# An antibody Fv against the protein component of ribonuclease P

The starting design is an antibody Fv that sits across a helix of the ribonuclease P protein component from Flavobacteriaceae and reaches onto the strands and loops beside it. All structures and binding effects described here come from computation, not measurement.

Target sequence: MFTFTKNEKLCKRDHIQQLFSAPDSHTIYPLKLLYTPIHTLQAPYQLLISVPKRTFKKAVHRNRLKRLIREAYRLQKHHLPHPTTPYALAIIYIGKELTTYQHIYHTLTQLIEKLNPNIKNDKI

Starting design: VH: QVQLVQSGAEVKKPGASVKVSCKASGYTFDYSIIHWVRQAPGQGLEWIGYIFTFFDDTYYNQKFKNRVTMTRDTSTSTAYMELSRLRSEDTAVYYCARLYTDKKTETFFFDIWGQGTTLTVSS VL: DIQMTQSPSSLSASVGDRVTITCKASQSYRYNGYDNFNWYQQKPGKAPKLLIYAASNLQSGVPSRFSGSGSGTDFTLTISPVQAEDFATYYCQQYDNHLATFGAGTKLELK

Here is the predicted structure of the unmutated complex.
Amino acid sequence: MFTFTKNEKLCKRDHIQQLFSAPDSHTIYPLKLLYTPIHTLQAPYQLLISVPKRTFKKAVHRNRLKRLIREAYRLQKHHLPHPTTPYALAIIYIGKELTTYQHIYHTLTQLIEKLNPNIKNDKI
Amino acid sequence: QVQLVQSGAEVKKPGASVKVSCKASGYTFDYSIIHWVRQAPGQGLEWIGYIFTFFDDTYYNQKFKNRVTMTRDTSTSTAYMELSRLRSEDTAVYYCARLYTDKKTETFFFDIWGQGTTLTVSS
Amino acid sequence: DIQMTQSPSSLSASVGDRVTITCKASQSYRYNGYDNFNWYQQKPGKAPKLLIYAASNLQSGVPSRFSGSGSGTDFTLTISPVQAEDFATYYCQQYDNHLATFGAGTKLELK
């Protein structure tokens, strides 16, 4: 089933600091994807979603974009490989205006395609 | 090739403010955590705080919380530390340092330091 | 409040000696099975330089005469044999819950 639980959310300060200390990244406007392996994560992937306050002053706009990104991730995360080491992910909205769910969805599809070759996984 | 380059020496009177800059090169500044550390003449290292450059989030040592402000400008890859209401005991060398995370141990350390900025506070 | 007790505050040695510097943290901080504990060297007029991370891991480019040991709250830096360029001040440091705490320093002087 397509779920997104608390265990899949990147929230520990130490893990966020690790991710934001020289991460690998891919950019496809209006999204940026950061990633790094972290051995101490409690799930194969943990995700942080960021919409900068400097671009979107109103919380309702930030929350709408976060919901759209979360939904797109929830429906597409099954395309991620099963990693040998857990990965921290951040999806950052770098657009200057609101956009459609369709645009976010297809952009995330492209980002996942760029990410997958870089994930170290167990081949079965 | 990875460097932190700080602004030059400052001489200030008590009650004034100082703003020290720390310019990064050779890596992506937007994804870093910059710490500030000072050292009074003949004394040890004293941690001041940090800025998380992506989030513009700061955390300050309680000793400095009411007098220090850390900022950054991502367009110039520069971190700043401002110290206000200066006293003679603020005379020190001020360093910026990058927090690094070792991928194997997942522990934290300061791998790159600025050269230091000397601040003298005197009447 | 984390406290770091570093000993001795100073010591004298000759080139070729074996020296040890100790550091005791008021609390343990371990991460992924490693201590988040570091050693730095500082020469006069220069910024600190990382020597040892995660208690015992030698930083790249640091000579093998430097070694770190200990775990939990008790840590030791060993220099053997001491060289002329090693006369400096040494700081221990714990990174704990995003806070950095330094020891008071140990000045290593030529005897």
């Amino acid at each position: 089933m397509f779920t997104f639980t608390k265990n899949e959310k990147l929230c520990k300060r130490d893990h966020i600091q690790q991710l934001f200390s020289a991460p690998d990244s891919h950019t496809i406007y209006p999204l940026k994807l950061l990633y790094t392996p972290i051995h101490t994560l409690q799930a194969p992937y943990q995700l942080l979603i960021s919409v900068p306050k400097r671009t979107f002053k109103k919380a309702v706009h930030r929350n709408r974009l976060k919901r759209l990104i979360r939904e797109a991730y929830r429906l597409q995360k099954h395309h991620l490989p099963h990693p040998t080491t857990p990965y921290a992910l951040a999806i950052i909205y770098i657009g200057k205006e609101l956009t459609t769910y369709q645009h976010i969805y297809h952009t995330l599809t492209q980002l996942i395609e760029k990410l997958n070759p870089n994930i170290k996984n167990d081949k079965i | 090739q990875v460097q932190l380059v700080q602004s030059g020496a400052e001489v200030k009177k008590p009650g004034a403010s100082v703003k020290v800059s720390c310019k990064a090169s050779g890596y992506t500044f937007d994804y870093s955590i910059i710490h500030w550390v000072r050292q009074a003449p003949g004394q040890g290292l004293e941690w001041i705080g940090y800025i998380f450059t992506f989030f513009d989030d700061t955390y300050y040592n309680q000793k400095f919380k009411n007098r220090v402000t850390m900022t950054r400008d991502t367009s110039t890859s520069t971190a700043y530390m401002e110290l206000s209401r200066l006293r003679s005991e603020d005379t020190a060398v001020y360093y910026c340092a990058r927090l690094y995370t070792d991928k194997k141990t997942e522990t934290f350390f300061f791998d790159i330091w600025g050269q230091g900025t000397t601040l003298t506070v005197s009447s | 409040d984390i406290q770091m007790t570093q000993s001795p505050s100073s010591l004298s040695a000759s080139v070729g000696d074996r020296v040890t510097i100790t550091c005791k943290a008021s609390q343990s901080y371990r991460y992924n099975g490693y201590d988040n504990f570091n050693w730095y060297q500082q020469k006069p007029g220069k910024a600190p330089k990382l020597l040892i991370y995660a208690a015992s891991n030698l930083q790249s480019g640091v000579p093998s005469r430097f070694s770190g040991s200990g775990s939990g709250t008790d840590f030791t830096l060993t220099i053997s044999p001491v060289q002329a360029e090693d006369f400096a001040t040494y700081y221990c440091q714990q990174y704990d819950n995003h806070l950095a705490t330094f020891g008071a320093g140990t000045k290593l002087e030529l005897k």

Binder residues carry the prefix H: for the heavy chain or L: for the light chain, and residues without a prefix belong to the target. Numbering runs sequentially along each chain and follows no antibody scheme.

The helix presents Arg13, Asp14, Ile16, Gln17, Gln18 and Phe20. Around Phe20 the heavy chain gathers the aromatic rings of H:Tyr31, H:Phe52, H:Phe54 and H:Phe55, which between them also reach Leu34, Leu48 and Ile92 on the strands. CDR-H3 crosses the polar part of the helix and extends to the loop bearing Ile38 and His39. The light chain mainly meets Arg13 and Asp14.

Each step mutates the baseline, meaning the best design so far, and is judged against it.

## Around Gln17 and the heavy-chain loops

Step 1 is H:Leu99→Val, and my guess from the modelling is that it weakens binding. The leucine, in CDR-H3, only grazes Gln17 and Ser21, yet the valine variant cannot be placed on the target with confidence. Such light contacts hardly explain the loss. Possibly a shorter, beta-branched side chain supports the base of the loop less well. Leucine stays.

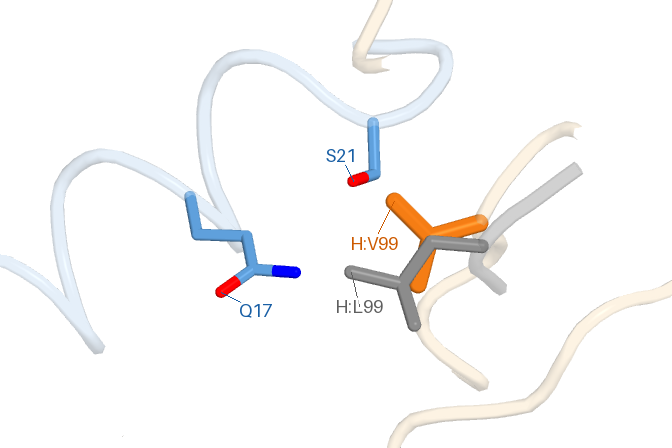
H:Leu99→Val beside Gln17 and Ser21, with the old side chain in gray, the new one in orange and target residues in blue. These views use one predicted model apiece and draw its polar contacts as dashes; the text follows the consensus of the predictions, so the two can differ.

In step 2, one would expect the H:Ile33→Glu variant to bind far more weakly than the baseline. The isoleucine of CDR-H1 rests against Gln17, and with glutamate no reliable arrangement of the complex emerges. A likely reason is that a carboxylate is costly to strip of water where an aliphatic side chain used to pack. The mutation is dropped.

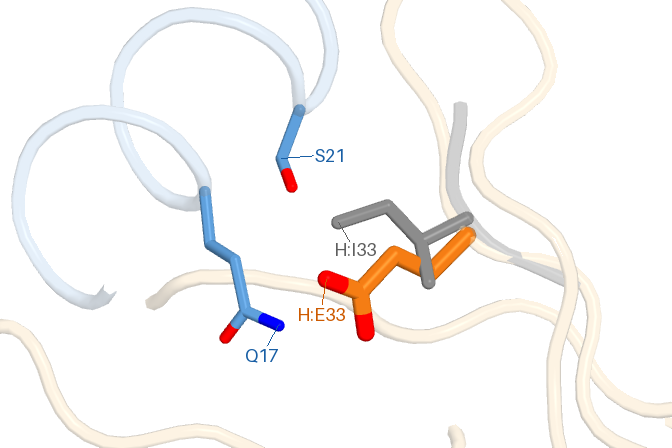
H:Ile33→Glu near Gln17 and Ser21, with the variant laid onto the earlier design's pose.

Step 3 combines H:Thr53→Pro + H:Glu106→Gly, and predicted affinity is greatly reduced. H:Thr53 in CDR-H2 has no persistent contact with the target. H:Glu106 in CDR-H3 lies against Gln18, Ile38 and His39, and hydrogen-bonds to both the side chain and the backbone of His39. The variant's position is uncertain. Glycine cannot supply those side-chain interactions, and proline might distort CDR-H2, but this step cannot divide the blame. Neither is kept.

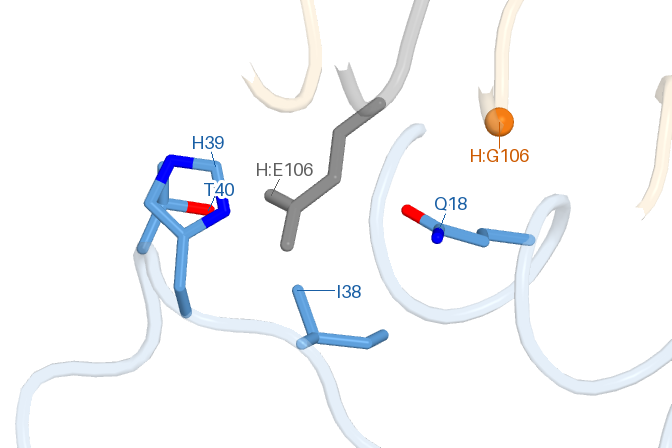
H:Glu106→Gly with Gln18, Ile38, His39 and Thr40.

## The light chain and the ends of the helix

Step 4, L:Tyr95→Asn, appears strongly detrimental to predicted binding. This CDR-L3 tyrosine merely brushes Gln17, and the asparagine variant has no well-defined binding mode, so direct contacts do not account for the size of the effect. The ring may help brace the junction of the light and heavy loops. Tyrosine is retained.

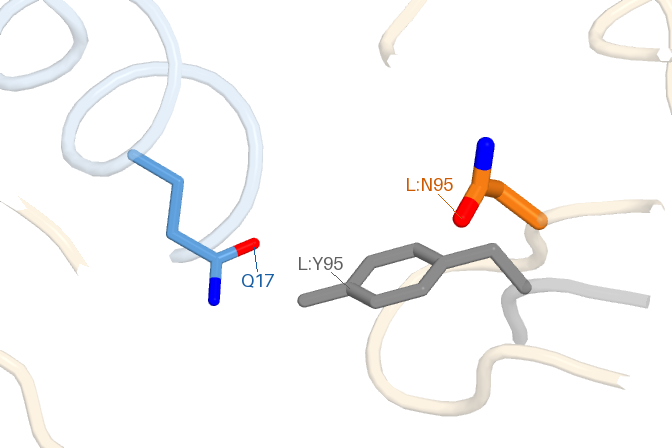
L:Tyr95→Asn next to Gln17.

For step 5, H:Phe55→Val + L:Tyr31→His, the call is that computed binding is sharply down. H:Phe55 in CDR-H2 covers Phe20 and Leu48, while L:Tyr31 in CDR-L1 leans on Asp14 and hydrogen-bonds to it. The new complex is too uncertain to read. Both replacements are smaller and could fall short of their partners, though either alone might cause the drop. The starting design remains the baseline.

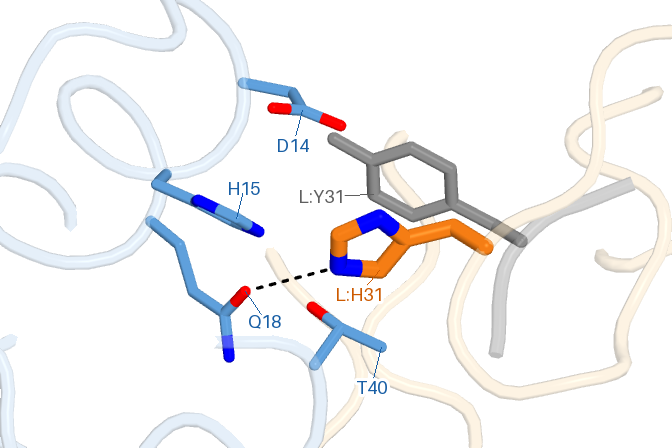
L:Tyr31→His among Asp14, His15, Gln18 and Thr40.

Step 6 makes two mutations in CDR-L3, L:Tyr95→Gln + L:His98→Trp, and my prediction is that they weaken binding. The tyrosine has its glancing contact with Gln17, and the histidine both touches and hydrogen-bonds to Arg13. No dependable new contacts can be assigned. An amide again replaces the ring at L:95, which fits a need for bulk there, but tryptophan could equally be crowding Arg13. Both are set aside.

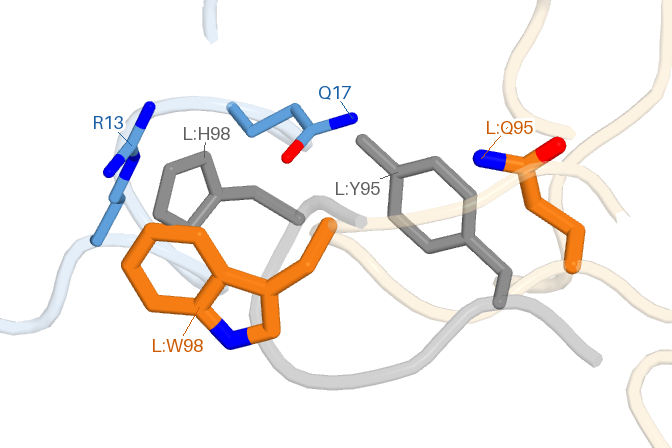
L:Tyr95→Gln + L:His98→Trp with Arg13 and Gln17.

## CDR-H3, from Asp14 to His39

Step 7 is H:Phe108→Arg, and one would expect this variant to bind far more tightly than the baseline. The phenylalanine lies over Asp14, Gln17 and Gln18, a polar surface with which it can make no conventional hydrogen bond. Arginine forms a salt bridge with Asp14 and a hydrogen bond to Gln18, and that chemical match is the probable source of the gain.

Other contacts shift too. H:Asp30 gains a salt bridge with Arg54, H:Tyr100 meets Ala22 and H:Lys103 meets Pro37, while L:Tyr31 and L:Asn32 lose their packing against Asp14 and Thr40, respectively. This variant becomes the baseline.

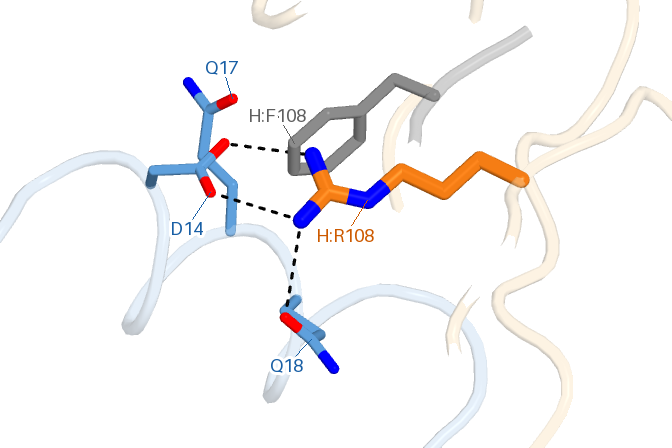
H:Phe108→Arg with Asp14, Gln17 and Gln18.

After step 8, H:Glu106→Met, predicted affinity is reduced. In the current baseline the glutamate hydrogen-bonds to Gln18 and to the side chain and backbone of His39, and sits against Ile38 and His39. Methionine only packs against Gln18, which suggests that a polar tip is needed to hold the loop. Elsewhere some packing is gained, including H:Phe55 on Leu48, but the backbone hydrogen bond between H:Ser32 and Phe20 is among the losses. Glutamate stays.

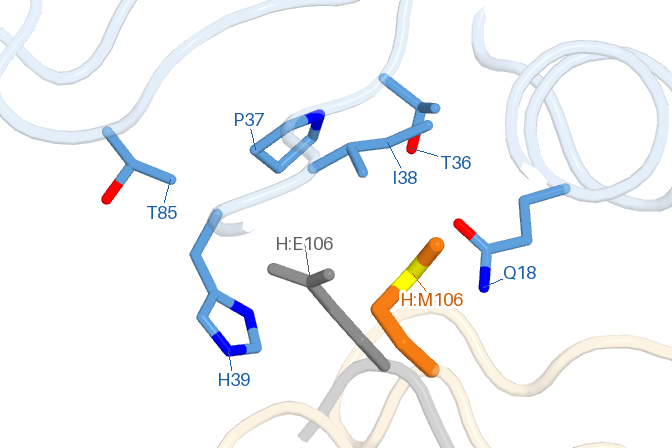
H:Glu106→Met with Gln18, Thr85 and the stretch from Thr36 to His39.

Step 9, H:Glu106→Ile, appears highly detrimental to modelled binding. The complex is no longer predicted with confidence, so there are no new contacts to compare. Isoleucine has no side-chain group to replace the hydrogen bonds to His39, and its branching may also suit the loop poorly. It is not carried forward.

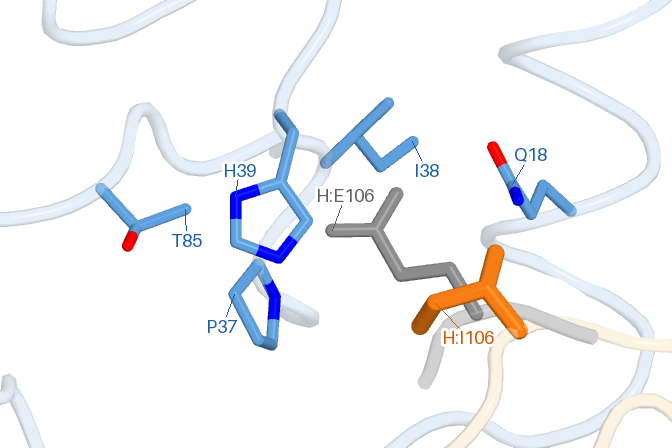
H:Glu106→Ile with Gln18, Pro37, Ile38, His39 and Thr85.

The call for step 10, H:Glu106→Tyr, is that predicted binding is a long way down. The ring settles against Pro37 and makes none of the glutamate's contacts with Ile38 or His39, so its hydroxyl seems to be no substitute. As with methionine, H:Tyr31 leaves Leu34, H:Tyr100 leaves Ala22 and H:Ser32 loses its bond to Phe20. New contacts with Arg13, Ser21 and Pro23 apparently do not compensate, and the baseline stands.

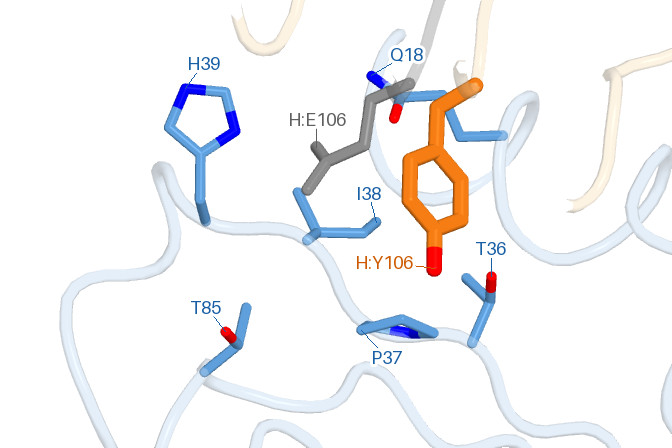
H:Glu106→Tyr with Gln18, Thr36, Pro37, Ile38, His39 and Thr85.

## Where the helix runs into Ser21 and Ala22

Step 11 is H:Tyr100→Gly, and my guess is that it leaves computed binding about unchanged. This CDR-H3 tyrosine rests on Ala22, whereas glycine makes no lasting contact. Neighbouring loop residues lose contacts with Gln18 and Pro37, but H:Tyr31 gains a backbone hydrogen bond with Ala22 and L:Tyr31 a hydrogen bond to Asp14. Either the ring contributes little or these changes offset one another. With no clear gain, tyrosine stays.

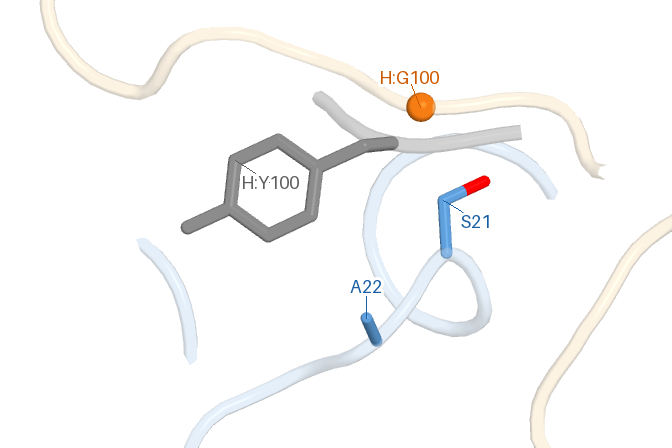
H:Tyr100→Gly beside Ser21 and Ala22.

In step 12, one would expect H:Ile33→His + H:Arg108→His to bind much more weakly than the baseline. The pair replaces the isoleucine against Gln17 and the arginine that engages Asp14 and Gln18, and no trustworthy placement results. Histidine is shorter than arginine and mostly uncharged at neutral pH, so it probably cannot keep the salt bridge. It may also fit badly at H:33, and the two effects cannot be separated. Both mutations are discarded.

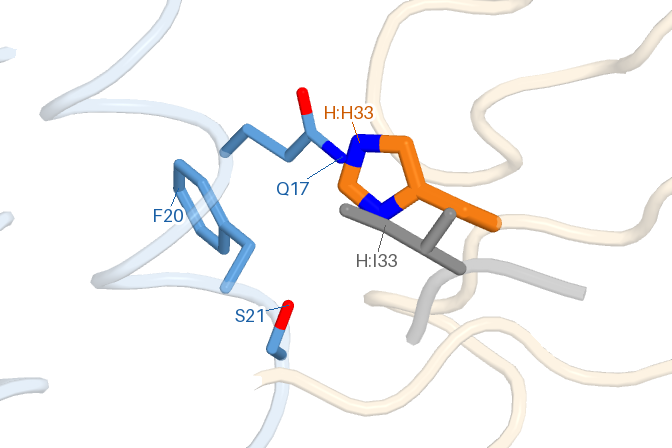
H:Ile33→His with Gln17, Phe20 and Ser21.

After step 13, H:Thr101→Arg, predicted affinity is improved. The CDR-H3 threonine touches Gln18 and hydrogen-bonds with Ser21, partly backbone to backbone. Arginine lies along both residues and reaches further, hydrogen-bonding to Gln18, Thr36 and the backbone of Pro37. It makes no salt bridge, so the benefit plausibly comes from its length and its donors, which link the helix to the adjacent strand.

H:Tyr50 meanwhile switches its hydrogen bond from Gln17 to Arg13, H:Ile33 picks up Phe20 and H:Phe54 picks up Pro52. The salt bridge from H:Asp30 to Arg54 and the bond from H:Ser32 to Phe20 are lost. The baseline now carries both H:Arg101 and H:Arg108.

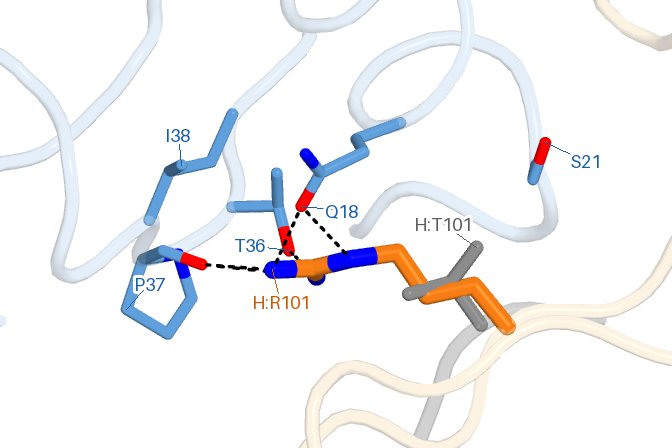
H:Thr101→Arg with Gln18, Ser21, Thr36, Pro37 and Ile38.

## Polar partners at His39, Ser50 and Asp14

Step 14, H:Glu106→Gln, appears inconsequential for predicted binding. Glutamine reproduces the glutamate's packing against Ile38 and His39 and its hydrogen bonds to the His39 side chain and backbone. Set beside methionine, isoleucine and tyrosine, this suggests that the position needs a hydrogen-bonding group at this particular reach, and that the negative charge is dispensable. The baseline keeps glutamate.

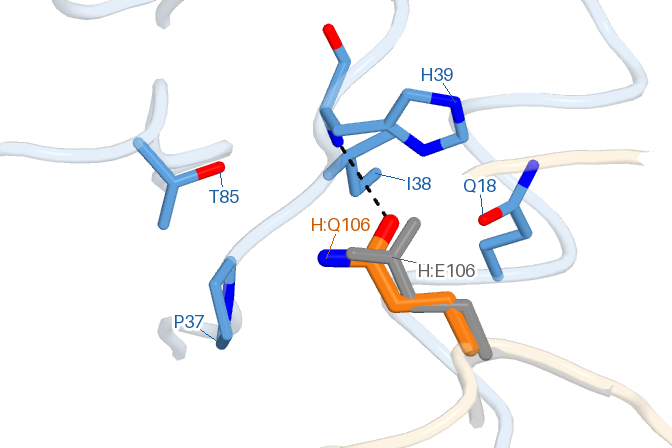
H:Glu106→Gln with Gln18, Pro37, Ile38, His39 and Thr85.

For step 15, H:Phe54→His + L:Tyr29→Leu, the call is that modelled binding is up. In CDR-H2 the phenylalanine contacts Phe20, Ser50, Pro52 and Ile92. Histidine gives up Pro52 but stays against Phe20 and Ile92 and adds a hydrogen bond to Ser50, as suits a polar ring at the edge of a hydrophobic patch.

In CDR-L1, L:Tyr29 hydrogen-bonds to Asp14 in the starting design but has no stable contact by this stage, and neither does leucine. The Ser50 bond is a tempting explanation, but neither mutation is tested alone. Both enter the baseline.

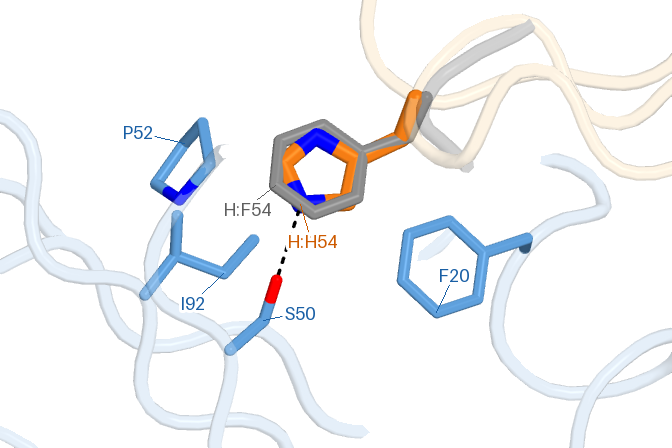
H:Phe54→His with Phe20, Ser50, Pro52 and Ile92.

Step 16 is H:Arg108→Lys, and my prediction is that it weakens binding severely. Here the arginine forms its salt bridge with Asp14, hydrogen-bonds to Gln17 and lies against Gln18. Lysine keeps the charge, yet the variant finds no convincing position on the target. I infer that the longer reach and flat guanidinium of arginine matter, because they let it engage several partners at once. Arginine stays.

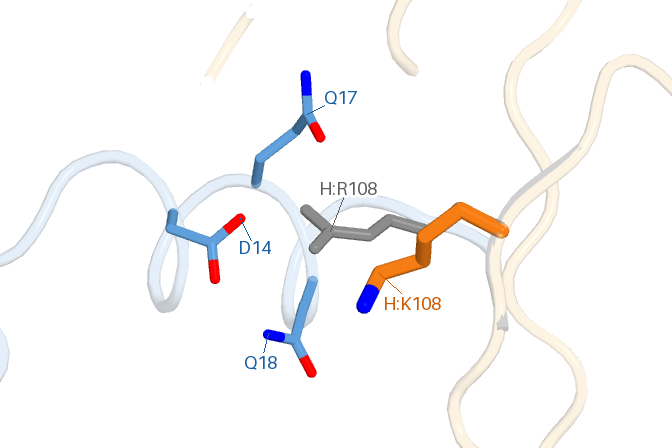
H:Arg108→Lys near Asp14, Gln17 and Gln18, with the variant laid onto the earlier design's pose.

## The interface as a whole

The best design is the one from step 15, carrying H:Phe54→His + H:Thr101→Arg + H:Phe108→Arg + L:Tyr29→Leu. It is predicted to bind far better than the starting design, and its interface is modelled with confidence.

Final design: VH: QVQLVQSGAEVKKPGASVKVSCKASGYTFDYSIIHWVRQAPGQGLEWIGYIFTHFDDTYYNQKFKNRVTMTRDTSTSTAYMELSRLRSEDTAVYYCARLYRDKKTETRFFDIWGQGTTLTVSS VL: DIQMTQSPSSLSASVGDRVTITCKASQSLRYNGYDNFNWYQQKPGKAPKLLIYAASNLQSGVPSRFSGSGSGTDFTLTISPVQAEDFATYYCQQYDNHLATFGAGTKLELK

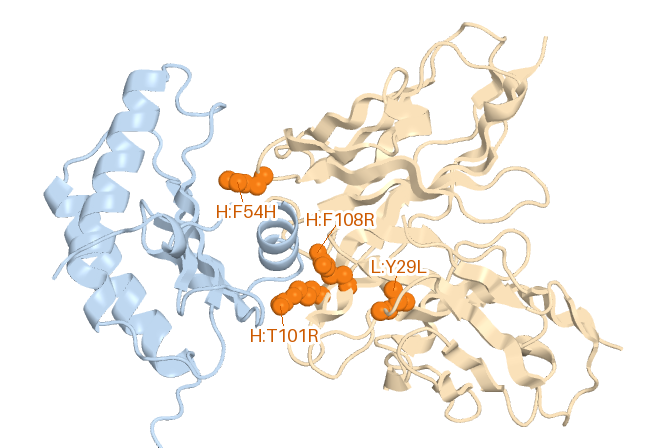
The whole final complex, with the target in pale blue, the binder in pale orange and the side chains that differ from the start as orange spheres.

Over the polar face of the helix, the predictions favor long side chains rich in hydrogen-bond donors: arginine at H:108 for Asp14, Gln17 and Gln18, and arginine at H:101 to span from Gln18 to Thr36 and Pro37. At H:106 they favor glutamate or glutamine to hold His39. Around Phe20 the preferred design keeps a hydrophobic, largely aromatic cover of H:Tyr31, H:Ile33, H:Phe52 and H:Phe55. Histidine at H:54 offers a polar edge to Ser50, although it is supported only together with leucine at L:29.

The predictions argue against phenylalanine or lysine at H:108, against methionine, isoleucine or tyrosine at H:106, and against glutamate at H:33. They also favor keeping H:Leu99 and L:Tyr95, which look marginal in the starting design but fare poorly when shortened, and which both pack against Gln17 in the final one. The ring of H:Tyr100, by contrast, can be removed at little predicted cost.